# Substitutions in a nanobody directed at an iron-molybdenum cofactor biosynthesis domain

The target was a dinitrogenase iron-molybdenum cofactor biosynthesis domain-containing protein from a Lentisphaerota bacterium.

Target sequence: MSEFICRRKMKTALAVDESDHLSATLGSAAGFLLLSGEERMRLVPAEKIPLFLRKHQVGTLICNGIGNCMKDLLTSMGIEIIPGVSGEAAEVIASYRSGTLVPGEKYSCADHGRTCGECPGSF

Starting nanobody, numbered sequentially along the chain: QVQLQESGGGLVQAGGSLRLSCKASGILLRKYATTWYRQAPGKERELVALITTSGITETVDSVKGRFTISRDNVQNTVYLEMNNLKPEDTAVYYCNAANNKRGEDYWGQGTQVTVSS

Nothing was measured in the laboratory: all structures and outcomes were computational predictions.

1. Thr52Ser/Ala98Phe gave a predicted gain and was carried forward. In the binder's CDR2, Ser52 kept threonine's contact with target Ser76 and added a hydrogen bond to it. In CDR3, Phe98 lay against target Arg54, which alanine had scarcely reached. The whole binder also shifted, and neither substitution could be credited alone.

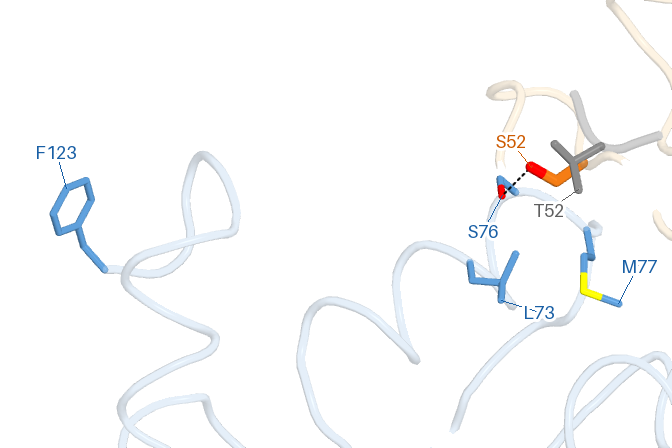
Thr52Ser beside target Leu73, Ser76, Met77 and Phe123, with the old side chain gray, the new one orange and target residues blue. These views use one predicted model apiece and draw its polar contacts as dashes; a bond that most other predictions lack is treated as absent in the text.

2. Ser52Tyr/Glu58Thr greatly reduced predicted binding. Ser52 had hydrogen-bonded to target Ser76, while Glu58, also in CDR2, had formed a salt bridge with target Lys48 and touched Pro50, Leu51 and Leu73. Tyrosine may have been too bulky, but the binder could not be placed reliably, so its new contacts were unknown.

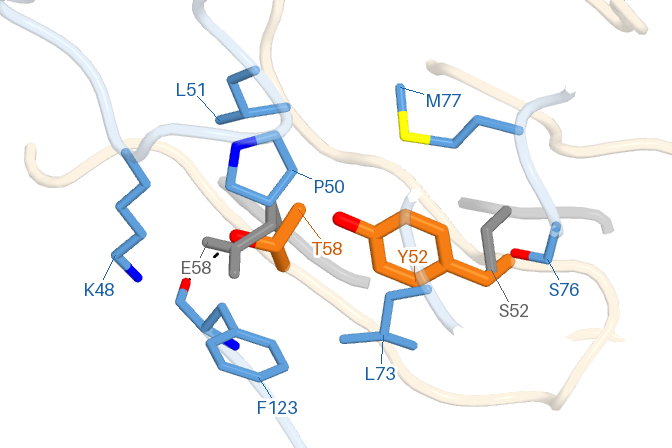
Ser52Tyr/Glu58Thr with target residues including Lys48, Leu51, Leu73 and Ser76.

3. Ala33Leu produced a large predicted gain and became the best design so far. Alanine at this CDR1 position had only grazed target Met77, whereas leucine rested against both Met77 and Arg54. The longer nonpolar side chain probably filled space beside these helical residues. Binder Phe98 also reached target Met10, although binder Asp105 lost a salt bridge with target Arg54.

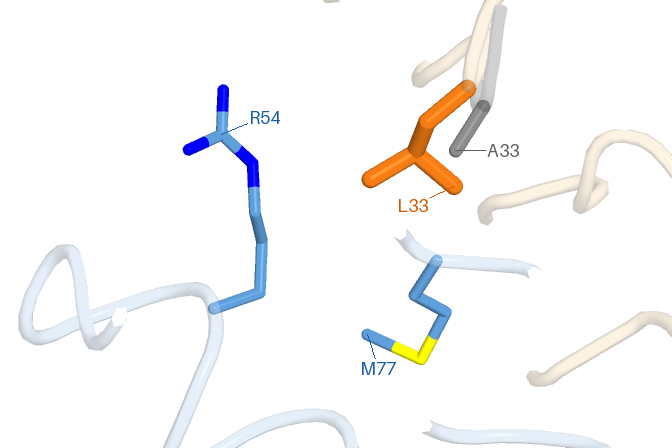
Ala33Leu beside target Arg54 and Met77.

4. Asn100Gly made a much poorer predicted binder. Asn100, in CDR3, had sat against target Gly78 and hydrogen-bonded to its backbone. Glycine hardly reached that residue, and binder Leu50 lost contact with target Met77. Removing the amide probably released an anchor for the loop, which glycine may also have made more flexible.

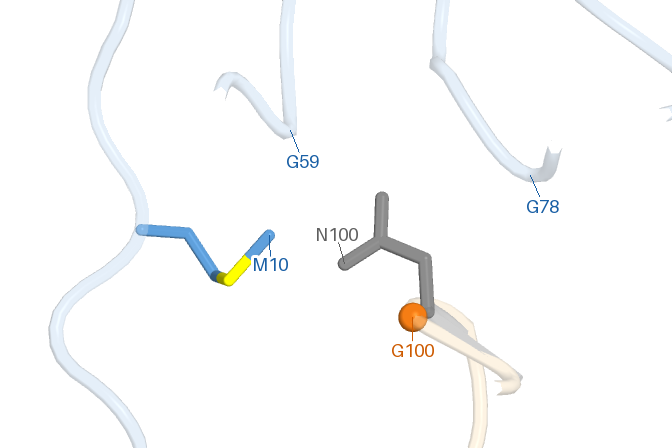
Asn100Gly near target Met10, Gly59 and Gly78.

5. Thr53Ile/Gly103Asn was expected to hurt binding. In CDR2, Thr53 had hydrogen-bonded to the backbone of target Ser76 through both its main chain and its hydroxyl; isoleucine retained only the main-chain bond. In CDR3, Asn103 met target Arg7, which glycine had merely brushed. The missing hydroxyl was a plausible cause, though this design did not isolate it.

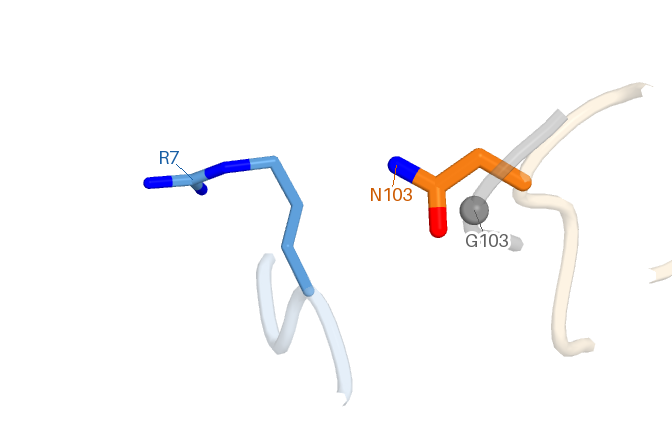
Gly103Asn beside target Arg7.

6. Asp105Tyr/Tyr106Met brought a large predicted loss. Both CDR3 positions had previously made only glancing contacts. Tyr105 now lay against target Cys6 and Arg8, with a backbone hydrogen bond to Cys6, while Met106 touched target Ile5 and binder Glu104 gained a salt bridge with target Arg7. These added contacts near the target's N-terminus did not explain the result.

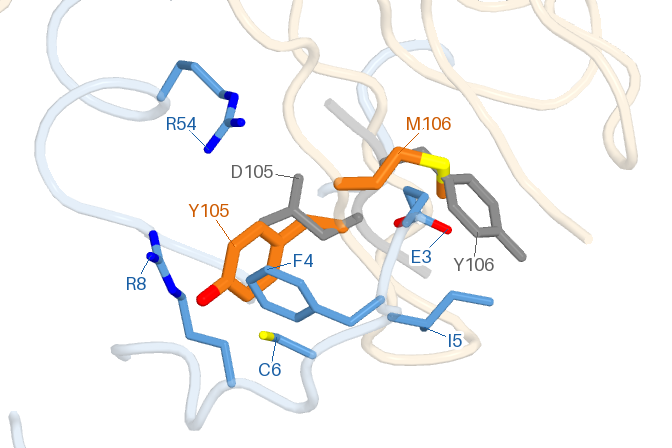
Asp105Tyr/Tyr106Met with target Glu3, Phe4, Ile5, Cys6, Arg8 and Arg54.

7. With Thr53Leu/Asn100Asp, predicted binding was reduced. Leu53 kept the main-chain bond to target Ser76 but lacked the hydroxyl bond. Asp100 touched target Met10 and no longer bonded to the backbone of Gly78, perhaps because a carboxylate cannot donate a hydrogen bond as an amide can. Either change could have been responsible.

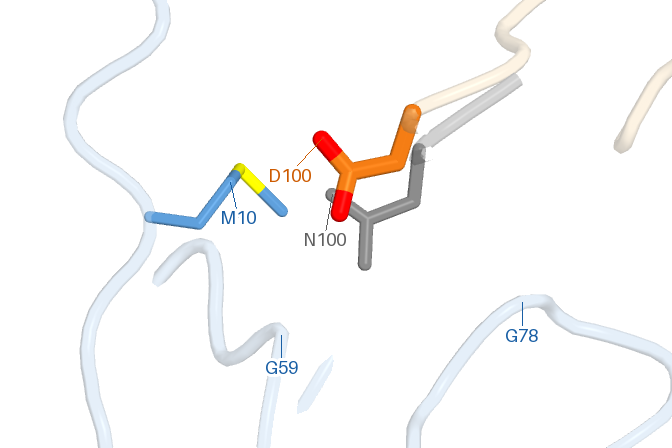
Asn100Asp near target Met10, Gly59 and Gly78.

8. Leu33Gly resulted in a predicted loss. Glycine made no stable contact where leucine had met target Arg54 and Met77, and binder Phe98 parted from target Met10. Binder Asp105 regained its salt bridge with target Arg54, and binder Asn100 bonded to the backbone of target Met77, but these polar contacts apparently could not replace leucine's packing.

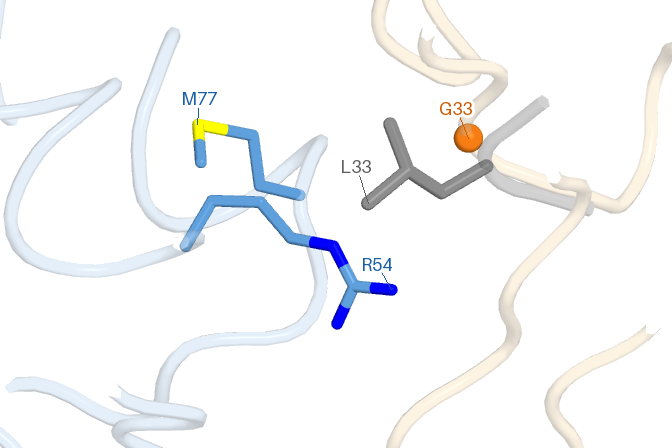
Leu33Gly beside target Arg54 and Met77.

9. Ser52Thr/Thr53Ile was expected to hurt binding severely. Thr52 preserved serine's contact and hydrogen bond with target Ser76, but Ile53 lost even the main-chain bond to that residue, and binder Leu50 separated from target Met77. Isoleucine had kept that bond in design 5, so pairing it with a β-branched neighbour may have strained the loop.

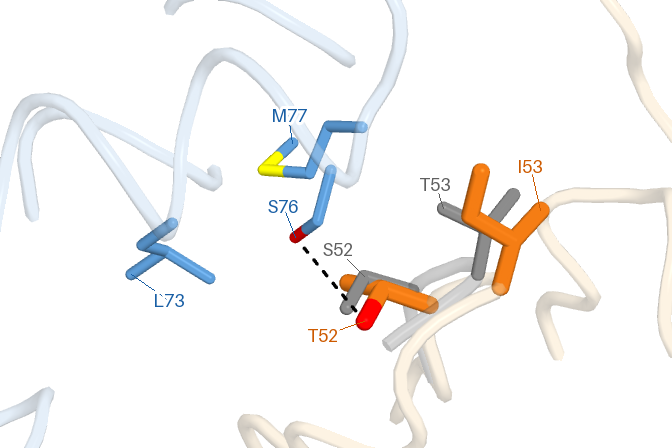
Ser52Thr/Thr53Ile with target Leu73, Ser76 and Met77.

10. Ile56Val/Gly103Val yielded a poorer predicted binder. The shorter Val56, in CDR2, still touched target Leu73, and Val103 made fuller contact with target Arg7 than glycine had. The contacts offered no clear explanation. Design 5 had also replaced Gly103 and declined, but again alongside another substitution.

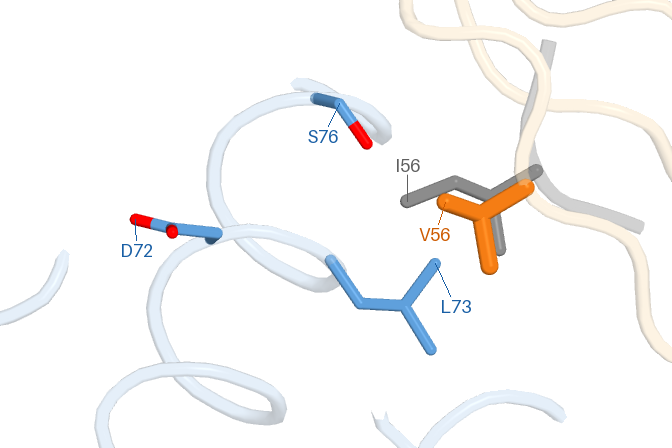
Ile56Val near target Asp72, Leu73 and Ser76.

11. Thr53Pro/Thr59Ser reduced predicted binding. Proline, which has neither a hydroxyl nor a backbone NH, touched target Ser76 without threonine's hydrogen bonds. Position 59, in CDR2, made only marginal contact before and after. The binder shifted, its Ser52 losing the bond to target Ser76 and its Leu50 leaving target Leu51 and Arg54. New contacts elsewhere, such as binder Tyr37 with target Arg54, apparently did not compensate.

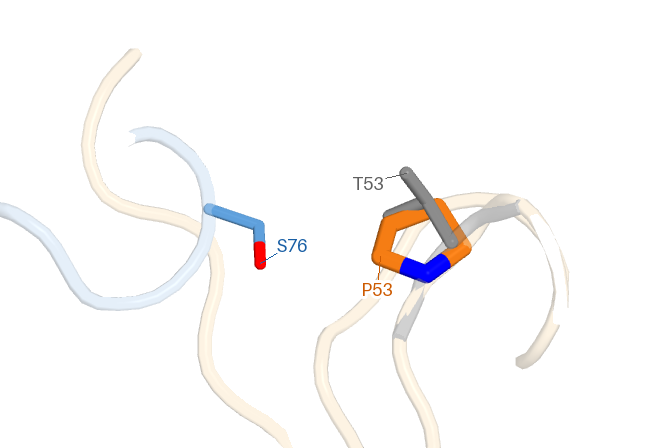
Thr53Pro beside target Ser76, with the old binder superimposed on the new pose.

12. Thr53Ala alone caused a large predicted loss. Alanine retained the main-chain hydrogen bond to target Ser76 but lost the side-chain one, while binder Thr59 gained a backbone bond to target Lys48. This was the clearest evidence that the Thr53 hydroxyl mattered, and it agreed with the losses in designs carrying isoleucine, leucine or proline there.

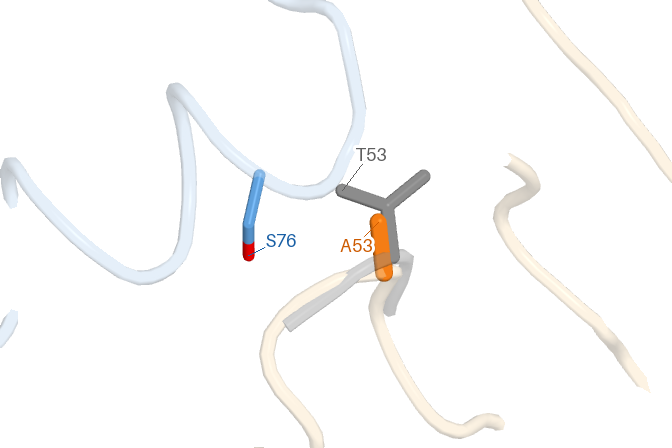
Thr53Ala beside target Ser76.

13. Ser54Ala/Glu58Val improved predicted binding, and both CDR2 substitutions joined the best design so far. Ala54 gave up serine's hydrogen bond to target Ser76. Val58 lost glutamate's salt bridge with target Lys48, kept contact with Leu51 and added Leu73 and Phe123, a hydrophobic patch that plausibly suited valine. The binder's backbone also gained hydrogen bonds, from Thr57 to target Gly121 and Phe123 and from Thr59 to target Lys48. The contribution of each substitution was unresolved.

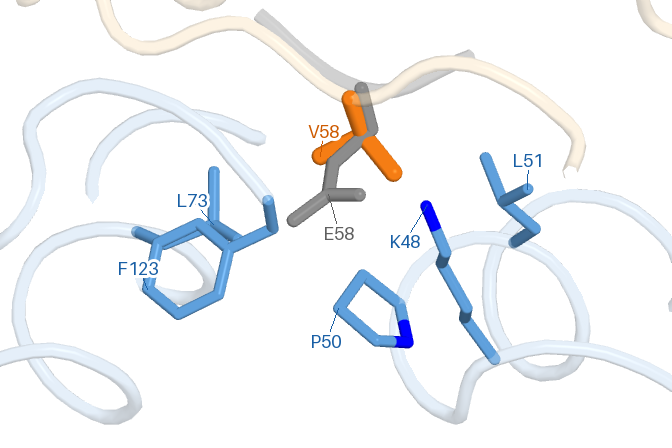
Glu58Val among target Lys48, Pro50, Leu51, Leu73 and Phe123.

14. Val58Phe/Asn96Glu made a far poorer predicted binder. Phe58 kept valine's contacts with target Leu51 and Phe123 but exchanged Leu73 for Lys48 and Pro50, and binder Thr59 lost its bond to target Lys48. In CDR3, Glu96 replaced a hydrogen bond to target Arg54 with salt bridges to Arg8 and Arg54. The ring may have been too large, or the new charge costly to bury.

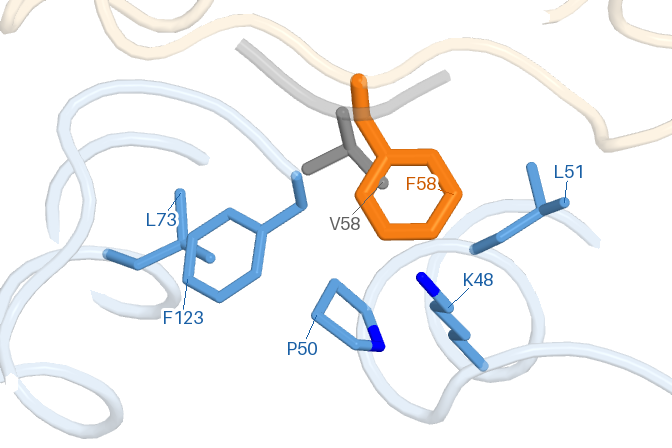
Val58Phe among target Lys48, Pro50, Leu51, Leu73 and Phe123.

15. Ile56Thr left predicted binding essentially unchanged and was not adopted. Threonine touched target Leu73 and Phe123 as isoleucine had, suggesting that a smaller, more polar β-branched residue could serve at this position.

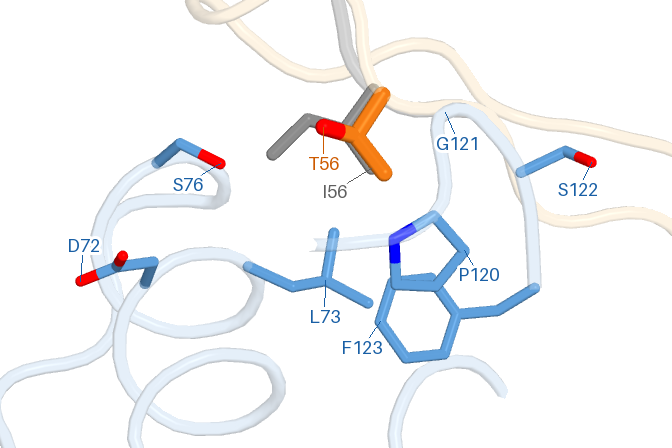
Ile56Thr with target residues including Leu73, Ser76, Gly121 and Phe123.

16. Ser52Ala/Val58Ile gave a predicted loss. Ala52 touched target Ser76 and Met77 but could not form serine's hydrogen bond. Ile58 kept valine's contacts with target Leu51 and Leu73 while trading Phe123 for Pro50. Binder Leu47, Leu50 and Val60 also lost contact with target Arg54, Met77 and Leu51, respectively. Either the missing hydroxyl or the added bulk may have loosened the fit.

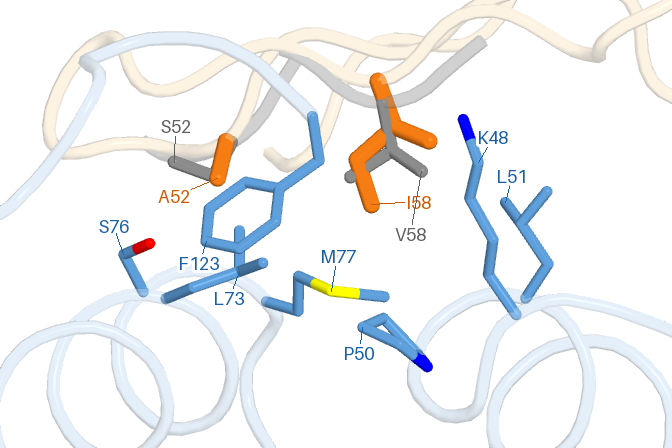
Ser52Ala/Val58Ile with target residues including Pro50, Leu51, Ser76, Met77 and Phe123.

Design 13 was the best overall and a far better predicted binder than the starting nanobody. It carried Ala33Leu/Thr52Ser/Ser54Ala/Glu58Val/Ala98Phe, and its interface was modelled with confidence.

Final sequence: QVQLQESGGGLVQAGGSLRLSCKASGILLRKYLTTWYRQAPGKERELVALISTAGITVTVDSVKGRFTISRDNVQNTVYLEMNNLKPEDTAVYYCNAFNNKRGEDYWGQGTQVTVSS

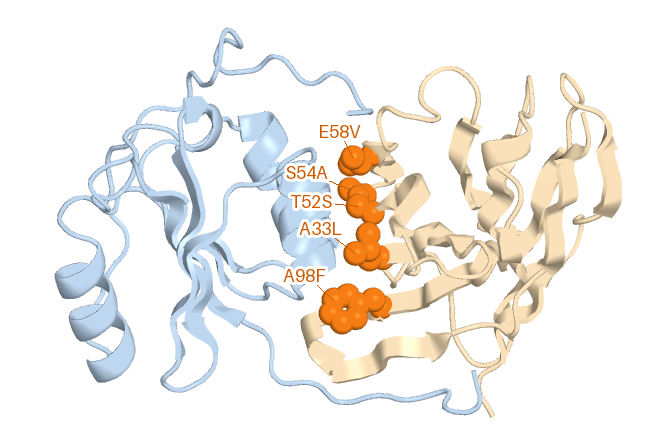
The final complex, with the target pale blue, the binder pale orange and side chains that differ from the start as orange spheres.

The predictions favored nonpolar side chains of suitable size against the target's helices. The firmest case was binder Leu33, against target Arg54 and Met77, which outperformed both alanine and glycine in single substitutions. Binder Val58, against target Leu51, Leu73 and Phe123, and binder Phe98, against target Met10 and Arg54, fitted the same pattern, although each arrived with another substitution.

They also favored small, neutral hydrogen-bonding side chains, above all binder Thr53 at the backbone of target Ser76 and binder Asn100 at the backbone of target Gly78. Support was less direct for binder Ser52 at target Ser76, for binder Asn96 at target Arg54, and for backbone pairing of binder Thr57 and Thr59 with the target's C-terminus. Binder position 56 tolerated either isoleucine or threonine.

The predictions disfavored replacing the binder's Thr53 or Asn100, or shrinking its Leu33. On the evidence of paired substitutions only, they also weighed against replacing its Ser52, enlarging Val58, or altering positions 96, 103, 105 and 106. Additional salt bridges and contacts with the target's N-terminus were not in themselves signs of a better predicted binder.